# Designing a nanobody against a Nocardioides HPr protein

A helical surface rich in charged and polar side chains is an awkward place to bind. Water already satisfies those groups, so a binder must replace the hydrogen bonds it displaces, pair the charges and find some nonpolar surface to bury. Here a nanobody faced that problem on an HPr family phosphocarrier protein from Nocardioides.

Target sequence: MTPKRSALGEPEPEPDEPGPSDQGGSASPTHASVTLTLINPTGLHARPAAQLATALGQLDAEVVVAANGRTADGASSLELLTLGTEQGSEITVSASGPDAQRAVDTARTLVEDGFGELEQDQPAT

Starting nanobody: QVQLVQSGGGLVQAGGSLRLSCAASVRLSRLYFVGWYRQAPGKQRELVADINLDDKTYYADSGKGRFTISRDNAKNTVYLQMNRLKPEDTAVYYCHALIRDPNAEWAWGQGTQVTVSS

Predicted structure:
Amino acid sequence: MTPKRSALGEPEPEPDEPGPSDQGGSASPTHASVTLTLINPTGLHARPAAQLATALGQLDAEVVVAANGRTADGASSLELLTLGTEQGSEITVSASGPDAQRAVDTARTLVEDGFGELEQDQPAT
Amino acid sequence: QVQLVQSGGGLVQAGGSLRLSCAASVRLSRLYFVGWYRQAPGKQRELVADINLDDKTYYADSGKGRFTISRDNAKNTVYLQMNRLKPEDTAVYYCHALIRDPNAEWAWGQGTQVTVSS
């Protein structure tokens, strides 16, 4: 049995609304926010800023990172550098869009790992 | 540099099961998380599930309770077990990972077609 891979008929999207994430249901998780403390030695310097921007830029969400009274587009490493953060700085990550919760979870994961700057991990090769 | 090689997938009848595999060319500890997106024709890409460095898992509501993600560190492989499949699960499933290195790049698998007939 070989599945047909050409553009086969797709099911029509049908608004079947038992009340989950629709406008008539509970509040949509299209907005999420988290405040994190940077634990890595360099804060959001070149490599951490690039890591964060790369990860966030692939998600379907608009992300704003705030620190030190400034804001930055979370998908822009250049803007993230302008926040002037260091180890111990607080940042607030605010996201909106279909991937909003995923964006905050991604940011939390990178921050908690210290952007790979903590000397706990060596490649096994 | 990092390659994600997908396997599994195919045609299955509604109510059936499939297991997708994603084998990484590096140790899984080199990846912040590994998971799957899926994309049906004419639809936006949808995150399905992932698993991070601490073995914490995420499941989208569309598959919660039916899908299970797991990892085998010895084989550098992550698995997505999909049970009680529905025609709405028909899509191309893409393994993806965020690489834990200075370049912070994403890696993507080649895609695996899953087709669930009614």

Numbering runs sequentially along each chain, without an antibody scheme. All structures and effects were computed, and none was confirmed by experiment. Each design was compared with the template, meaning the best sequence so far. The first template was the starting nanobody, which could not be placed reliably on the target.

## Design 1: Y32→G

Nanobody Y32, in CDR1, had no assignable contacts when it was reduced to glycine. The predicted effect was negative. Placement remained uncertain, so no contact explained the result.

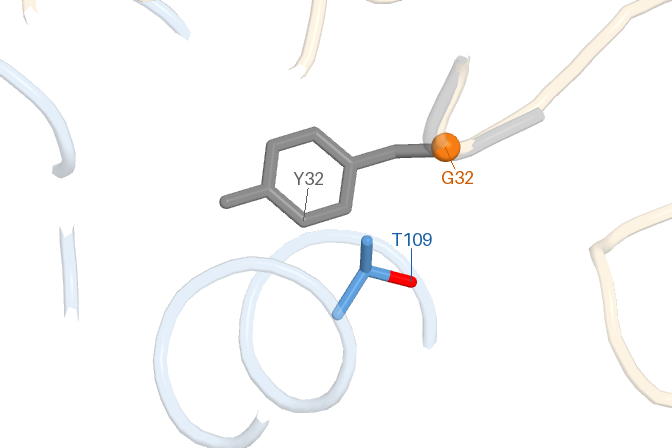
Y32→G near target T109, with the old binder overlaid on the new pose; close-ups show old side chains in gray, new ones in orange and target residues in blue. The close-ups each come from a single predicted structure, whose polar contacts are dashed; only those that persist from model to model count as bonds in the text.

## Design 2: F33→I, L98→I, E105→L

Aliphatic side chains replaced nanobody F33 in CDR1 and L98 and E105 in CDR3, none of which had known partners. Predicted affinity fell. No dependable pose emerged, and the substitutions could not be judged separately.

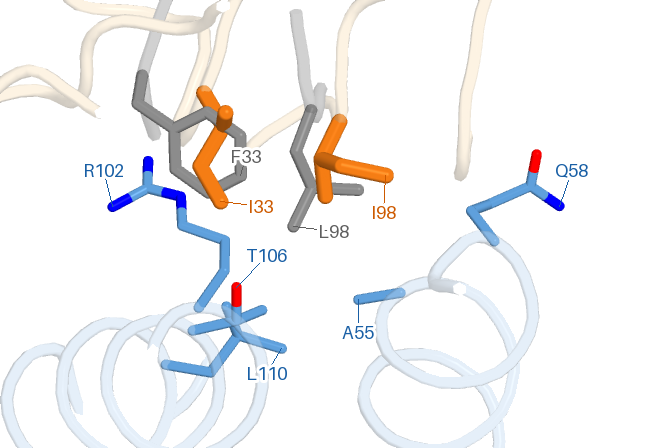
F33→I and L98→I with target A55, Q58, R102, T106 and L110.

## Design 3: Y32→D

Nanobody Y32, still without defined contacts, became aspartate. This was predicted to destabilize the complex, and the pose stayed unresolved. Since glycine had also fared worse, the tyrosine may have offered something both smaller residues lacked.

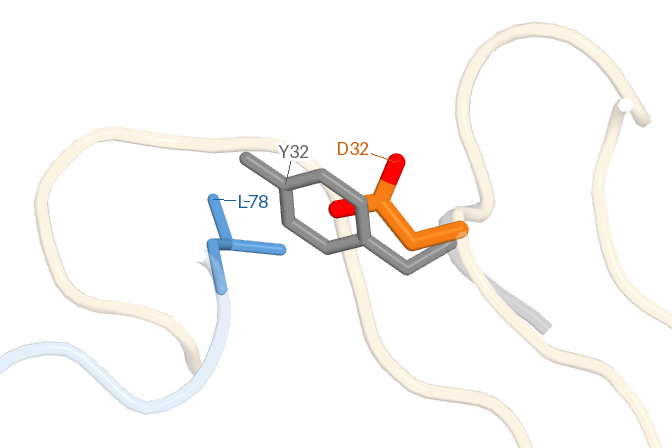
Y32→D near target L78, with the old binder overlaid on the new pose.

## Design 4: F33→M

Methionine replaced nanobody F33, whose partners were likewise unknown. Predicted affinity rose, and this design became the template. A credible pose appeared, with M33 resting against target R102 and D105. A flexible, unbranched side chain probably fitted between them more easily than a rigid ring.

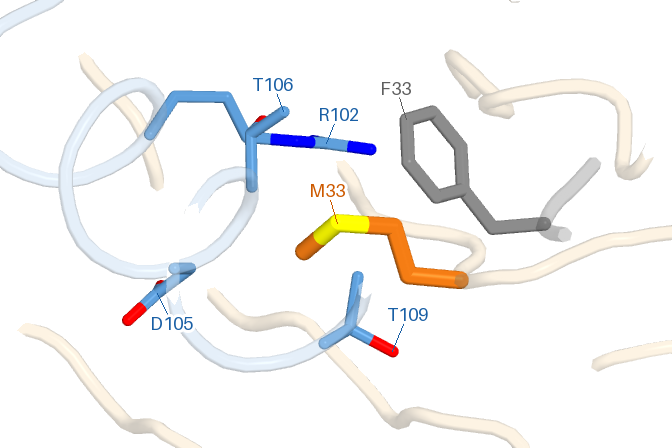
F33→M with target R102, D105, T106 and T109.

## Design 5: D50→E

Nanobody D50, in CDR2, lay against the similarly charged target D105 and was lengthened to glutamate. The predicted effect was positive, so E50 was carried forward. In a shifted pose it formed a salt bridge with target R102 while staying beside D105. That pairing apparently outweighed the loss of a bridge between nanobody K56 and target E112.

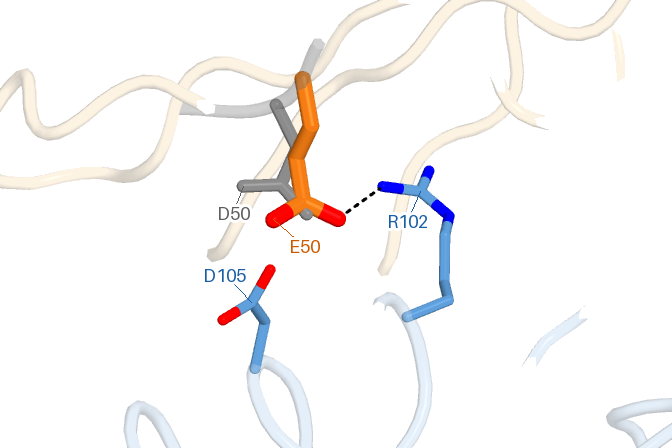
D50→E with target R102 and D105.

## Design 6: D54→Y

Tyrosine replaced nanobody D54, a CDR2 acid close to another acid, target E112. The substitution was predicted to stabilize the complex and joined the template. Y54 lay against E112 and hydrogen-bonded to target D113. As the pose adjusted, nanobody N52 gained a hydrogen bond to target T109, and nanobody L98 met target A55. The likely benefit came from exchanging repulsion for a neutral ring able to donate a hydrogen bond.

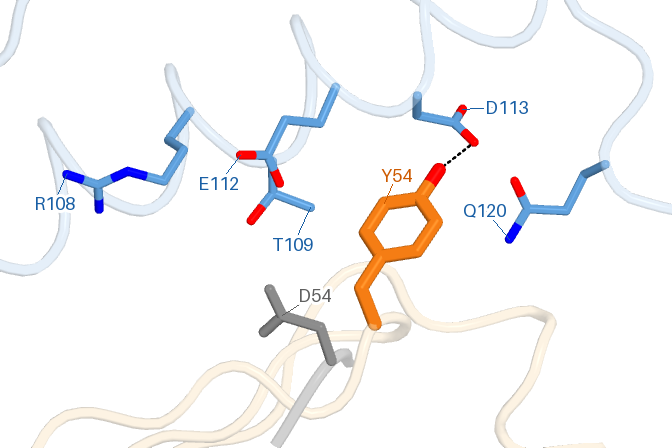
D54→Y with target R108, T109, E112, D113 and Q120.

## Design 7: P102→A

Nanobody P102, in CDR3, only grazed target R47 and Q51 before becoming alanine. Predicted affinity was essentially unchanged, and the template stayed as it was. The pose moved and A102 brushed Q51, suggesting that this peripheral position contributed little with either residue.

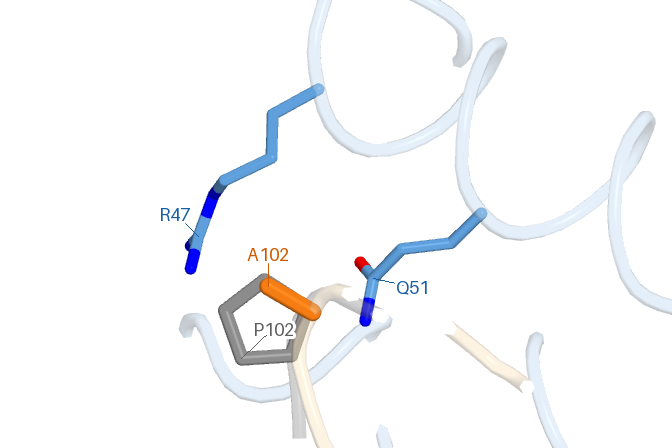
P102→A with target R47 and Q51.

## Design 8: G35→R

Arginine replaced nanobody G35, a CDR1 residue in faint contact with target R102. Predicted affinity fell sharply. The nanobody adopted a different pose, with R35 against target L59 and hydrogen-bonded to target T106. A bulky cation probably could not be accommodated beside R102 in the earlier arrangement.

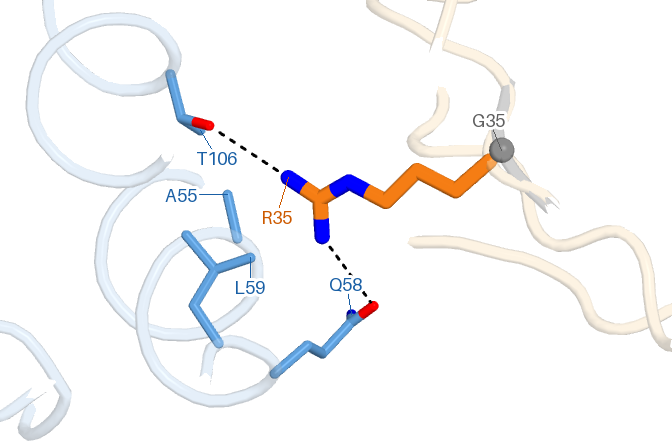
G35→R with target A55, Q58, L59 and T106, with the old binder overlaid on the new pose.

## Design 9: E50→D

Nanobody E50, bridging to target R102 beside target D105, was returned to aspartate. The predicted effect was about neutral, and the template kept E50. After a shift in pose, D50 also bridged to R102. With Y54 present, the charge pairing seemed to matter more than side-chain length.

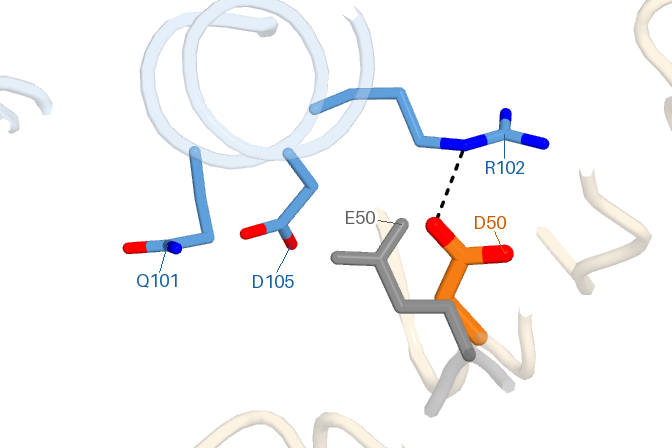
E50→D with target Q101, R102 and D105.

## Design 10: L31→I, E50→D, P102→A

Three nanobody positions changed together: L31 in CDR1 had no persistent contact, E50 paired with target R102, and P102 skimmed target R47 and Q51. The combination was predicted to stabilize the complex and became the template.

I31 still had no lasting partner, D50 kept the salt bridge, and A102 lightly touched Q51. The pose shifted, parting nanobody A104 from target T54 and A55. These contacts did not explain the gain. Two of the substitutions had been neutral alone, but L31→I was never isolated, so none could take the credit.

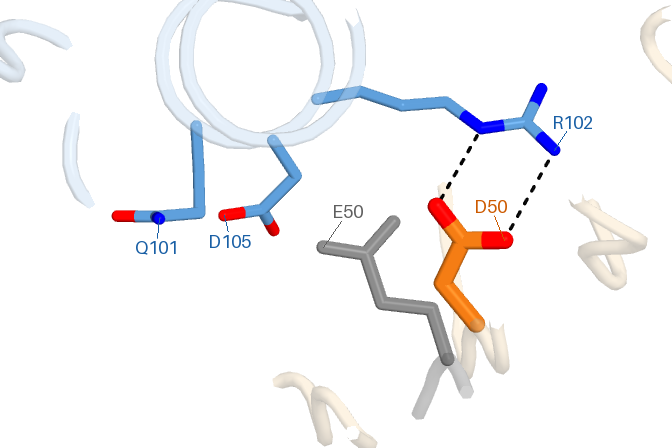
E50→D with target Q101, R102 and D105.

## Design 11: M33→Q, L98→W, W106→M

These substitutions altered nanobody M33, which lay against target D105 and T106, nanobody L98, which met target A55, and nanobody W106 in CDR3. That tryptophan hydrogen-bonded to the A55 backbone and covered target Q58, L59 and R102. The predicted effect was strongly negative, and no reliable pose remained. Disrupted packing was a plausible cause, though each substitution's share was unknown.

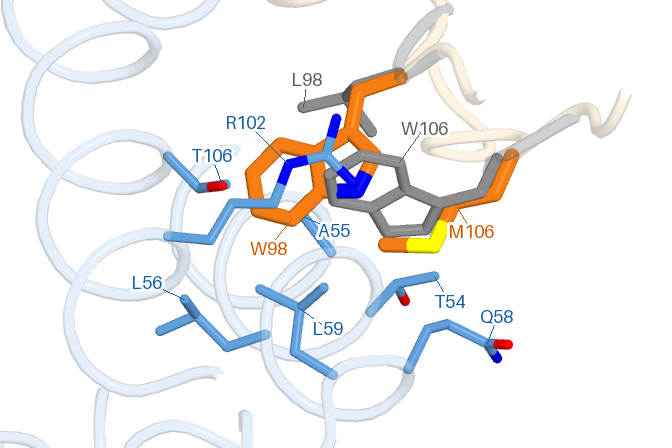
L98→W and W106→M overlaid on the earlier pose, with target T54, A55, L56, Q58, L59, R102 and T106.

## Design 12: W106→T

Nanobody W106, spanning target A55, Q58, L59 and R102, was replaced on its own by threonine. Predicted affinity dropped steeply. The threonine managed only a hydrogen bond to Q58, and the shifted pose cost nanobody Y37 its packing against target D99 and R102. New contacts through nanobody Y32, D50 and A104 did not compensate. The indole's breadth and its backbone hydrogen bond were probably hard to replace.

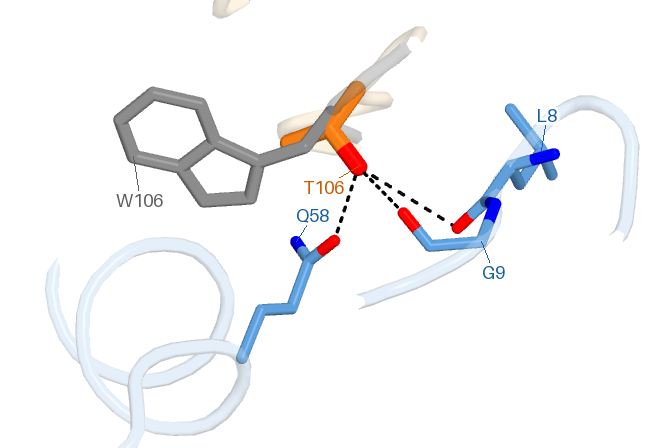
W106→T with target L8, G9 and Q58, with the old binder overlaid on the new pose.

## Design 13: N52→D, R100→S, A102→D

Nanobody N52 hydrogen-bonded to target T109, nanobody R100 in CDR3 bridged to target D113 and D121, and nanobody A102 grazed target Q51. Changing all three was predicted to destabilize the complex severely, leaving its geometry uncertain. Removing a cation and adding acids plausibly suited this acidic surface poorly, but no single cause could be identified.

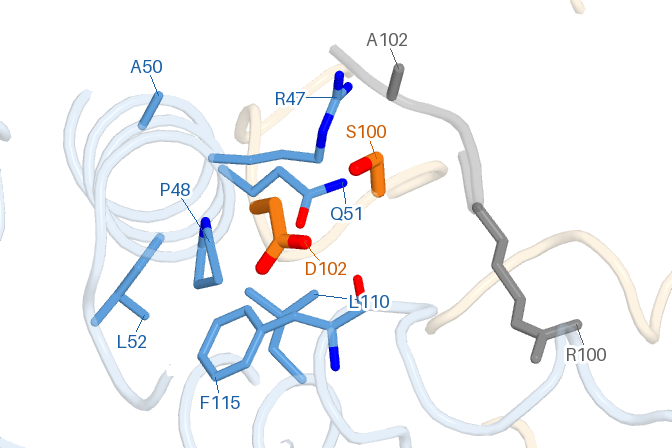
R100→S and A102→D overlaid on the earlier pose, with target R47, P48, A50, Q51, L52, L110 and F115.

## Design 14: N52→Q

Nanobody N52, the CDR2 partner of target T109, was extended by one methylene. A large fall in predicted affinity followed. Q52 bonded to target D105 instead, and the pose moved. Nanobody M33 and L53 gained contacts, but Y37, Y54 and L98 lost their packing against target D99, E112 and A55, respectively. The longer amide seemed to pull the interface out of register.

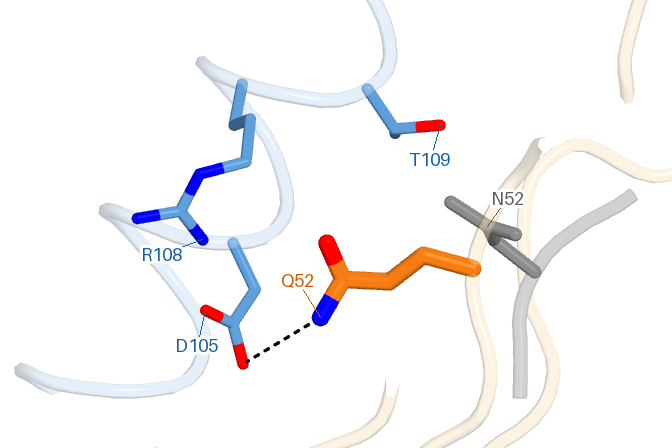
N52→Q with target D105, R108 and T109.

## Design 15: H96→Y

Nanobody H96, in CDR3, hydrogen-bonded to target R102 through both backbone and side chain before becoming tyrosine. The predicted effect was heavily negative. The nanobody could no longer be placed with confidence, perhaps because the larger ring crowded R102.

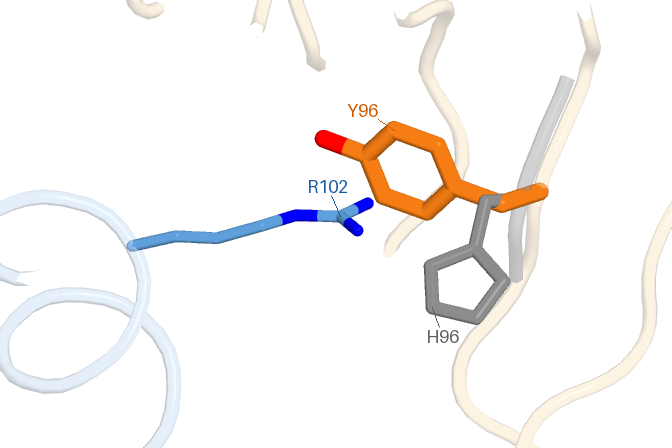
H96→Y overlaid on the earlier pose, with target R102.

## The final design

Design 10 was the best overall, with a confidently modelled interface and far higher predicted affinity than the start. It carried L31→I, F33→M, D54→Y and P102→A, while position 50 had returned to aspartate.

Final nanobody: QVQLVQSGGGLVQAGGSLRLSCAASVRLSRIYMVGWYRQAPGKQRELVADINLYDKTYYADSGKGRFTISRDNAKNTVYLQMNRLKPEDTAVYYCHALIRDANAEWAWGQGTQVTVSS

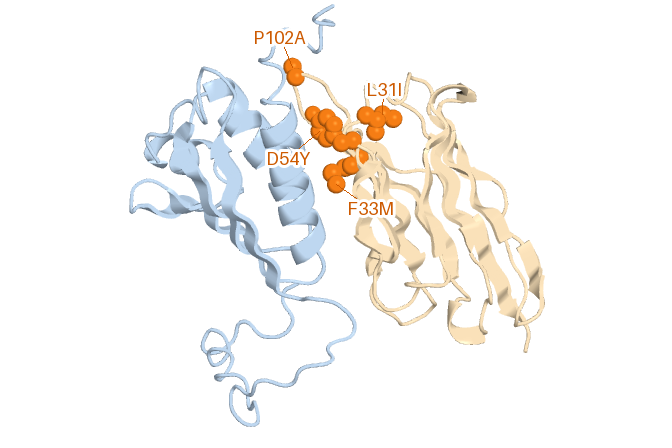
The final complex, with the target in pale blue, the nanobody in pale orange and side chains differing from the start as orange spheres.

## What this target wants

The predictions favored a close-fitting surround for target R102: an acid of either length at nanobody position 50, histidine at 96 and glycine at 35. Framework residues Y37 and L47 also met that arginine, though neither was varied. Nearby, flexible M33 suited target D105 and T106, while the broad indole of nanobody W106 covered target Q58 and L59 and bonded to the A55 backbone.

Farther along the helix, the models favored a short amide at nanobody position 52 for target T109 and a tyrosine at 54 for target E112 and D113. Nanobody Y32 also engaged T109, L110 and D113, and nanobody K56 and R100 paired with target acids, although those cations were never tested individually.

The predictions argued against bulk at nanobody positions 35 and 96, a longer amide at 52, an acid at 54, and small replacements for Y32 or W106. Even new hydrogen bonds brought no predicted benefit when they came at the cost of the established packing.